Editing a minibinder against bacterial NusG

The target was the bacterial transcription termination/antitermination protein NusG.

Target sequence: MSEERDMQWYVVHTYSGHENKVKTTIENTVKNRGMENIIEQVIVPTEDVVTTTKTGKEKMVQRKVFPSYVIVKMEMTDESWYVVRNTKGVTGFVGPGSKPVPLTVDEVRAMGIELPASKIVSGEIDLNPGDTVRVISGAFVDNVGEVEDVNIEKKEVKVYVNAFGRKALVTLGLENIEKI

Starting minibinder sequence: PSFRSFSPADRAEIIRALEEAYEEQDRLFPRLLAEGVSVGAAFRYLRGRKRARMARAYYRVRRRQ

Here is the predicted structure of the unmutated complex.
């Protein structure tokens, strides 16, 4: 009963620009020590945004949602804490006095880290290529588009949106869209 | 009207507003956490500010049409 509730999401601060290196290092340490059942997942959240290149061209780029932060799904123990905290590039856990404070269920949902159970359990809410969706956050908010591909494992969807006066293929988190 | 129907200068203004919104989020997020605001509350607050900034940018551009 309590075992399932010991695995929670925590926010870890890193040096700016070190997020992916920290992710890789933690993943390697976990694998080398056989700790996959204690430190389950490490993510660096990104989203697609439009920007202007040096030459003035408009371009889609991936942007870290939380620069200097990495999000870790883990059971908090002295050993797991030590592994994460002592990873090169980690400055500490987010929380009062650097004491880890787990994300609440509502926070996890708002950040798009885990899908709401209703989206996963309901076959009516499963997205398929050809479905029409509305973007509910980000640069393309309020755009309506057609689903090209769904990656449930990555919690991503590729959607054709009518942006910039033409069809553009964008990658969005499932939390950033709703089926019409 | 779609983003593409705006002039290049108007599109650049919208893109700049988005960049400014992310710059604001990057600056304020760690400060909110340091002040004891929960991660989710900080995220929702900054997302709301970004949405409002983008709405104002689009409104200004549309008024010039």
């Amino acid at each position: 009963m309590s075992e399932e509730r010991d695995m929670q999401w925590y926010v870890v601060h890193t040096y700016s620009g070190h997020e992916n290196k920290v992710k890789t290092t933690i993943e390697n340490t976990v694998k080398n020590r056989g700790m996959e059942n204690i430190i389950e997942q490490v993510i660096v959240p990104t989203e697609d945004v439009v920007t202007t290149t040096k030459t003035g061209k408009e371009k889609m780029v991936q942007r870290k949602v939380f620069p200097s932060y990495v999000i870790v799904k883990m059971e908090m123990t002295d050993e797991s804490w030590y592994v994460v905290r002592n990873t090169k590039g980690v400055t500490g856990f987010v929380g009062p006095g650097s004491k880890p404070v787990p994300l609440t269920v509502d926070e996890v949902r708002a950040m798009g880290i885990e899908l709401p159970a209703s989206k996963i359990v309901s076959g009516e809410i499963d997205l398929n290529p050809g479905d029409t969706v509305r973007v509910i956050s980000g640069a393309f908010v309020d755009n309506v588009g057609e689903v090209e591909d769904v990656n449930i494992e990555k919690k991503e969807v590729k959607v054709y949106v009518n942006a910039f006066g033409r069809k553009a293929l964008v990658t969005l988190g499932l939390e950033n869209i709703e089926k019409i | 009207p779609s983003f593409r129907s705006f002039s290049p200068a108007d599109r650049a203004e919208i893109i700049r507003a988005l960049e400014e919104a992310y710059e604001e989020q990057d600056r304020l997020f760690p400060r909110l956490l340091a002040e004891g605001v929960s991660v989710g509350a900080a995220f929702r607050y900054l997302r709301g500010r970004k949405r409002a900034r983008m709405a104002r940018a689009y409104y200004r551009v549309r008024r010039r049409q």

Nothing here was measured: the structures were predicted, and each effect on binding was a computed judgment of the modelled interface.

Round 1 tried R11Q in the binder's first helix, where R11 lay against target E58 and formed a salt bridge with it. Once R11Q was in the sequence, predicted affinity was far lower. The variant could not be placed on the target with confidence. Glutamine can form hydrogen bonds but has no positive charge, so the lost charge pairing was a likely cause. The starting design remained the incumbent, meaning the best design so far and the basis for the next edit.

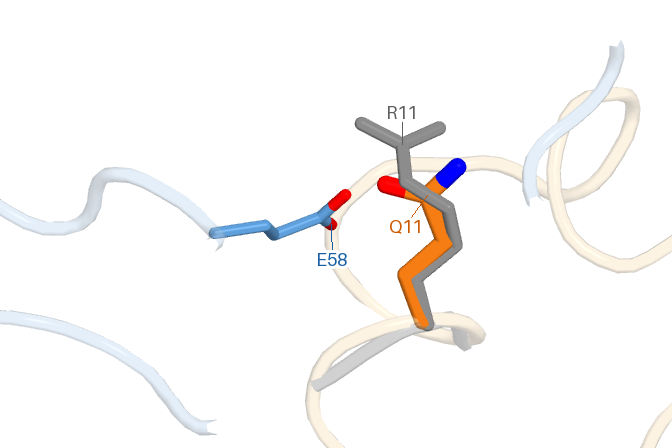
R11Q laid onto the earlier pose beside target E58, with the old side chain in gray, the new one in orange and the target residue in blue. Here and below, any dashes link polar atoms that lie close in one sampled model; the text follows the consensus of the predictions, so the two can differ.

Round 2 made F43I, L46V and K50R in the second helix. F43 had rested on target F66, A110 and M111, L46 had no regular partner, and K50 formed a salt bridge with target E47. With these edits, modelled affinity for the target improved. I43 kept the same hydrophobic partners, V46 grazed target F66, and R50 preserved the salt bridge. The binder shifted, bringing its Q25 against target F66 and taking its V39 off target M111. The smaller, branched side chains may have let it settle better around F66, though no single edit could be credited. All three entered the new incumbent.

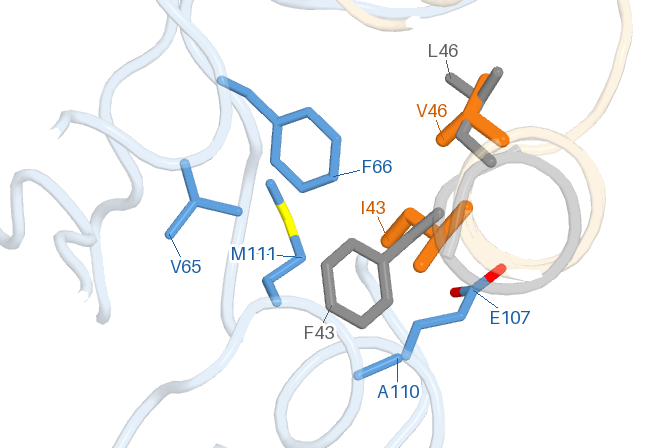
F43I and L46V with target V65, F66, E107, A110 and M111.

Round 3 tested I43R, replacing the isoleucine that sat on target F66, A110 and M111. The mutant was classed as strongly affinity-reducing in the prediction. R43 retained only F66, the binder moved, and its Q25 came away from that same ring. A charged side chain probably suited this nonpolar patch poorly, whereas both phenylalanine and isoleucine could cover it. The incumbent kept I43.

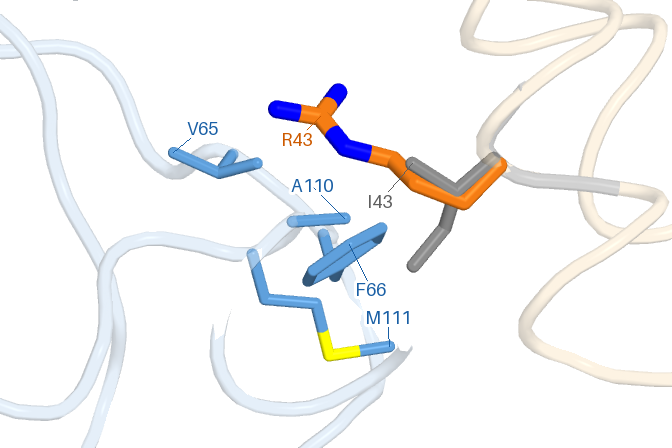
I43R with target V65, F66, A110 and M111.

Round 4 paired F3M with F29M. F3, in the binder's opening loop, had brushed target V50 and E58, while F29, in the first helix, lay against target F66 and Y69. The computed verdict was that the pair greatly destabilized binding. M3 reached target F140 and A168 instead, M29 held F66 but lost Y69, and binder R11 stopped packing against target E58. Losing an aromatic ring beside two target rings may have been costly, but so may the altered loop contacts. Neither edit was kept.

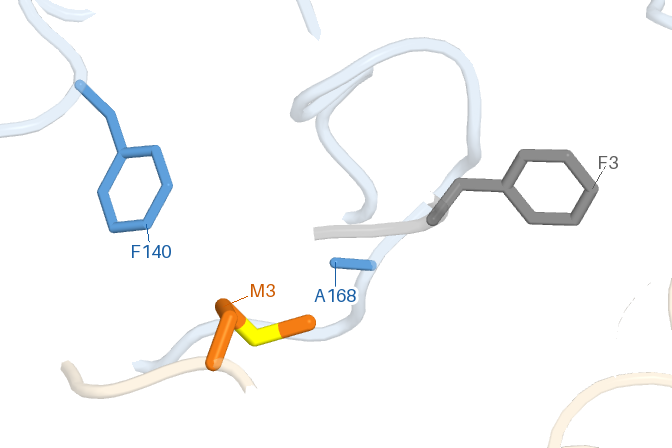
F3M with target F140 and A168.

Round 5 combined R11H, at the salt bridge to target E58, with S38K, at a loop position that had no lasting target contact. With both in place, expected affinity was lower. In a shifted pose, H11 hydrogen-bonded to E58 and touched both it and target F164, while K38 found no partner. Histidine is mostly uncharged at neutral pH, so its new contacts probably fell short of replacing the salt bridge, although an effect of S38K could not be excluded. The incumbent stood.

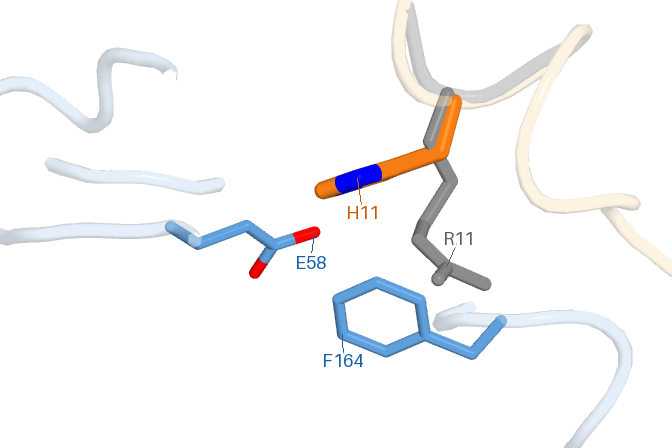
R11H with target E58 and F164.

Round 6 introduced R11G, E19H and G40H. R11 had paired with target E58, E19 in the first helix hydrogen-bonded to target T51, and the backbone of G40 in the second helix hydrogen-bonded to target E107. Predicted affinity for the target worsened sharply, and no reliable bound arrangement emerged. Three polar links were put at risk together, and glycine can also loosen a helix, so several explanations were plausible. The edits were discarded.

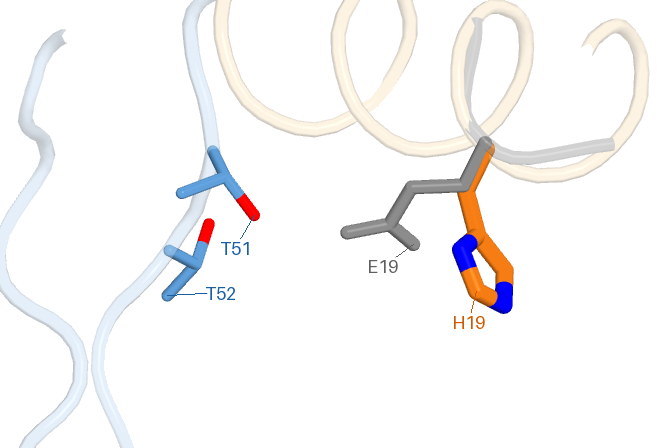
E19H laid onto the earlier pose, with target T51 and T52.

Round 7 made R4F in the opening loop and D10G in the first helix. Neither old residue had touched the target consistently. The prediction classed this mutant as affinity-enhancing. F4 lay against target A163 and F164, while G10 stayed out of contact. As the binder repositioned, its Y22 traded target V49 for V65, its V39 gained target V94, its I43 gained target L103, and its G40 lost the hydrogen bond to target E107. The added nonpolar contact may have helped, but the part played by D10G could not be separated out. Both edits were carried into the new incumbent.

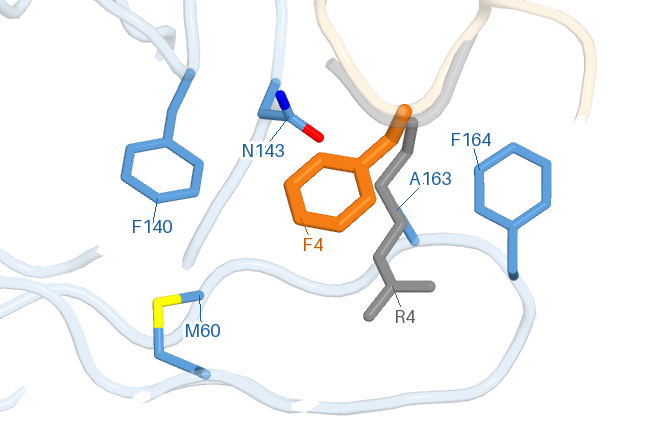
R4F with target M60, F140, N143, A163 and F164.

Round 8 brought together E19N, Y22R and V39Y. E19 had hydrogen-bonded to target T51. Y22, also in the first helix, hydrogen-bonded to target E47 and leaned on E47, R63 and V65, while V39, at the start of the second helix, nestled among target V11, V94 and L103. The modelled verdict was a severe destabilization of binding, with no dependable placement of the binder. Asparagine may have been too short, arginine repelled by target R63, or tyrosine too bulky for the valine's site. The incumbent was unchanged.

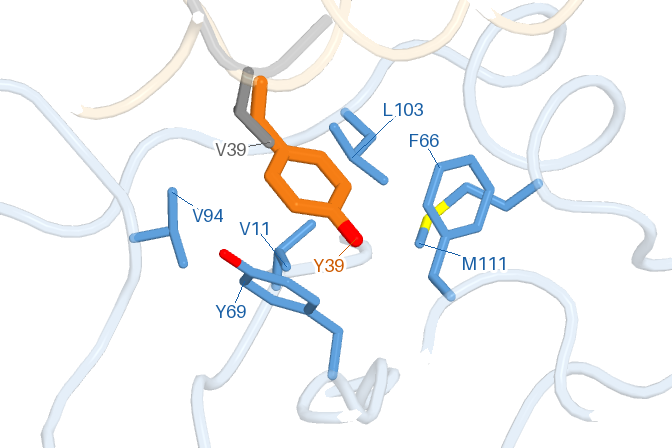
V39Y laid onto the earlier pose, with target V11, F66, Y69, V94, L103 and M111.

Round 9 tested F29L alone, at the ring that met target F66 and Y69. Once leucine was in the sequence, predicted affinity was far lower, and the binder's position became uncertain. Because leucine is also hydrophobic, this suggested that the site needed the size or flat aromatic face of phenylalanine as well. F29 stayed.

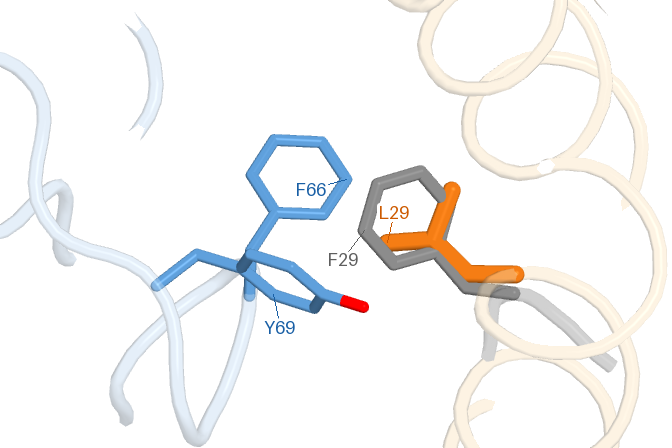
F29L with target F66 and Y69.

Round 10 applied Q25M, D26S and F29Y along the first helix. Q25 had hydrogen-bonded to the backbone of target V65 and touched F66, D26 formed a salt bridge with target R63 and touched P67, and F29 met target F66 and Y69. Computed affinity for the target worsened greatly, and no convincing complex was found. Methionine could not replace the amide's hydrogen bond, nor serine the negative charge, so those losses might have explained the result even without the new hydroxyl at position 29. All three edits were dropped.

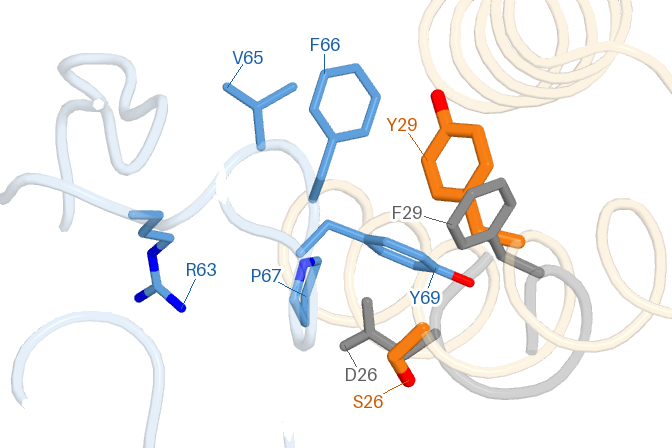
F29Y and D26S with target R63, V65, F66, P67 and Y69.

Round 11 tried F3Y on the loop phenylalanine, which by then rested on target V50. This mutant was predicted to be affinity-reducing. The binder shifted, and Y3 made no persistent contact. The hydroxyl may have made the ring less suited to lying against a nonpolar valine. The incumbent kept F3.

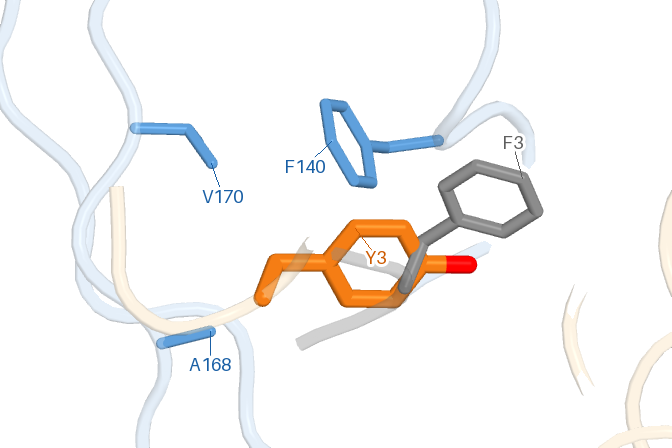
F3Y with target F140, A168 and V170.

Round 12 paired I15L with G40L. I15, in the first helix, had lain on the target strand at V50 and T51, and G40 only skimmed target L103 and E107. The pair was judged highly destabilizing for modelled binding, leaving no trustworthy pose to inspect. Leucine's different branching might have fitted the strand poorly, or a full side chain at position 40 might have crowded the target. Neither edit went forward.

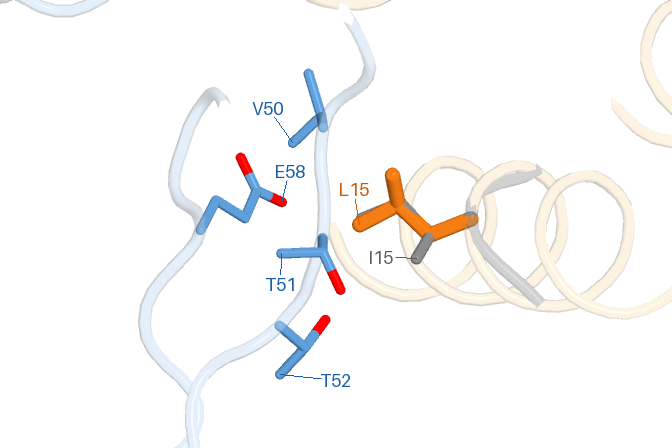
I15L laid onto the earlier pose, with target V50, T51, T52 and E58.

Round 13 made the single edit F29H, where phenylalanine contacted target F66 and Y69. With histidine there, expected affinity was much lower, and the binder had no well-defined placement. Histidine is flat and aromatic but smaller and more polar, so a ring alone was apparently not enough. The incumbent was retained.

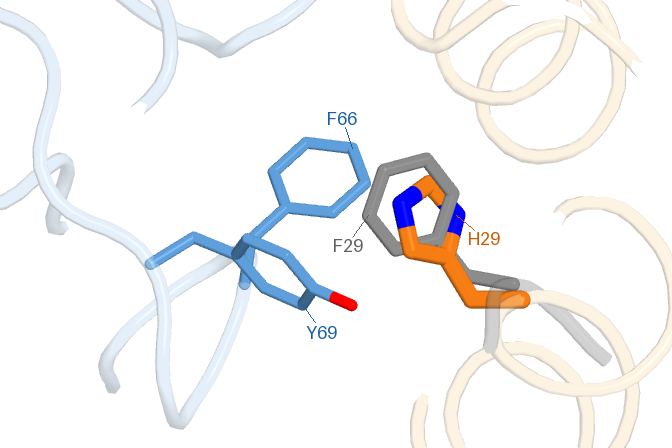
F29H laid onto the earlier pose, with target F66 and Y69.

Round 14 combined R11Q, at the salt bridge with target E58, and F29Y, beside target F66 and Y69. Predicted affinity for the target worsened steeply, and the complex could not be modelled with confidence. R11Q alone had done similar damage to the starting design, so the missing charge could have accounted for this. The effect of tyrosine by itself remained unknown, and both edits were set aside.

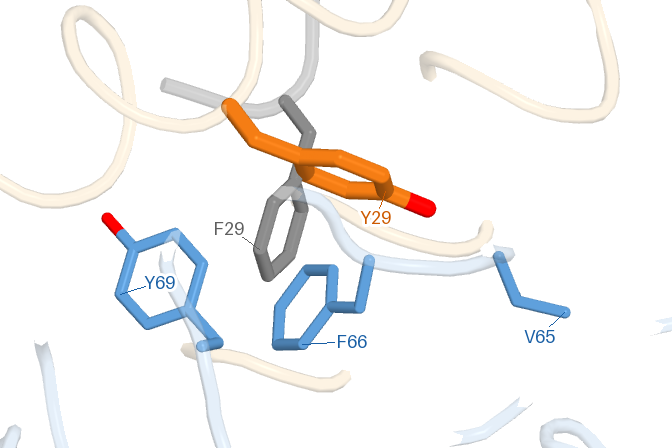
F29Y with target V65, F66 and Y69.

Round 15 tested R47V in the second helix, where the arginine had touched target A110. The computed classification was affinity-enhancing. V47 kept A110 and added target F66. Elsewhere, binder V39 gained target V101 and binder I43 lost target A110. A compact hydrophobic side chain probably matched this nonpolar surface better than a long charged one, echoing the comparison of isoleucine and arginine at position 43. The variant became the incumbent.

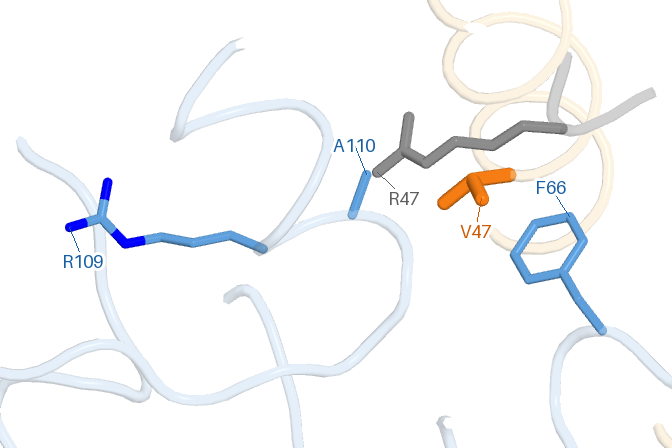
R47V with target F66, R109 and A110.

Round 16 made F3V, F6K and Y22T. F3 had rested on target V50, F6 in the same loop had no regular partner, and Y22 hydrogen-bonded to target E47 while lying against R63 and V65. The predicted verdict was a large destabilization of binding. Neither V3 nor K6 held a contact, and T22 kept only R63. The pose also changed, putting binder R50 near the like charge of target R63. The shorter side chains at positions 3 and 22 probably lacked the necessary reach, and repulsion may have added to the cost. The incumbent stood.

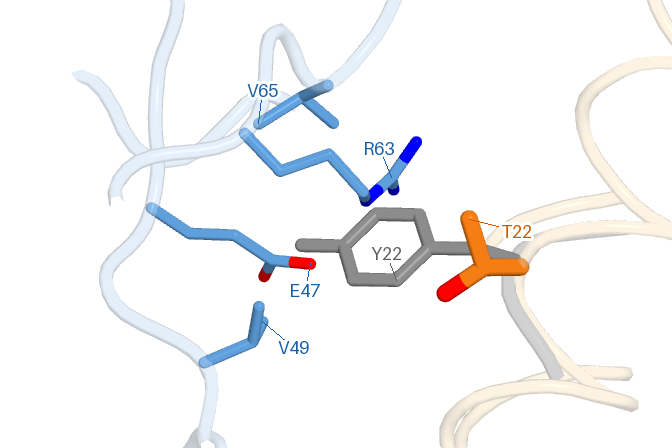
Y22T with target E47, V49, R63 and V65.

Round 17 introduced F6L in the opening loop, A12R in the first helix and Y59R in the second, all at positions without sustained target contact. Once they were in the sequence, predicted affinity was essentially unchanged. The new residues did not engage the target either, which likely explained the tolerance. The edits were not adopted.

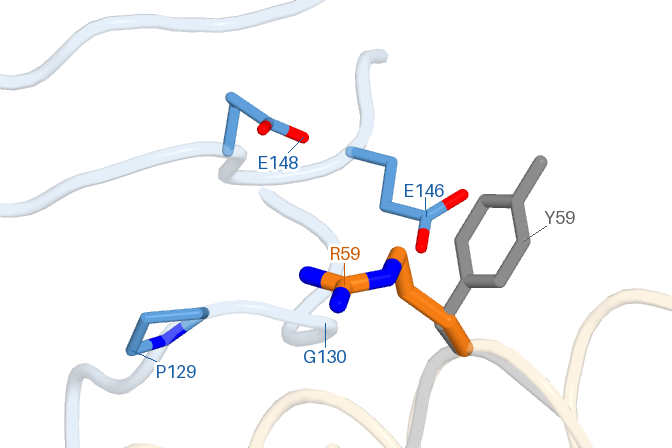
Y59R with target P129, G130, E146 and E148.

The best design overall was the incumbent from round 15, carrying R4F, D10G, F43I, L46V, R47V and K50R. Its predicted binding was far better than that of the starting design, and its interface was modelled with confidence.

Final sequence: PSFFSFSPAGRAEIIRALEEAYEEQDRLFPRLLAEGVSVGAAIRYVVGRRRARMARAYYRVRRRQ

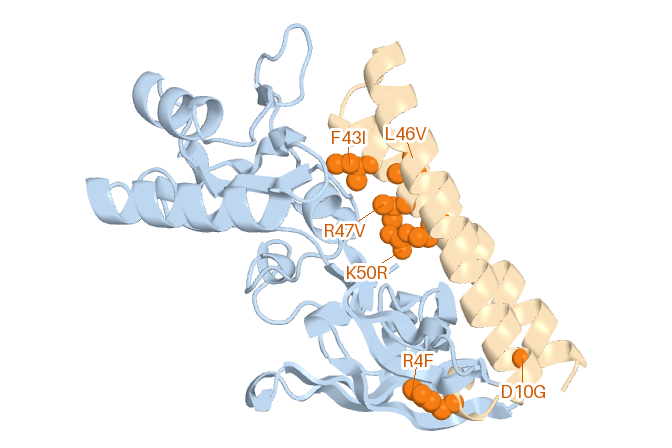
The whole final complex, with the target in pale blue, the binder in pale orange and the side chains that differ from the start as orange spheres.

Taken together, the predictions favored a binder that surrounded target F66 and covered the nonpolar surface beside it. That meant phenylalanine at binder position 29, L33 against target Y69 and V94, and compact hydrophobic residues at binder positions 39, 43, 46 and 47. Along the target strand from V49 to T51, binder F3, I15 and L18 supplied further packing. Binder F4 arrived with a predicted gain, but its contacts were not among those of the final interface.

The favored polar contacts were salt bridges from binder R11 to target E58, binder D26 to target R63 and binder R44 to target E107, with hydrogen bonds from binder E19, Y22 and Q25 to target T51, E47 and the V65 backbone, respectively. Of these binder residues, only R11 was tested alone. The predictions argued most directly against removing the positive charge at binder position 11, replacing F29 with leucine or histidine, adding a hydroxyl to F3, and placing arginine at 43 or 47. More tentatively, since the edits came in groups, they disfavored bulky residues at 39 and 40 and the loss of tyrosine at 22.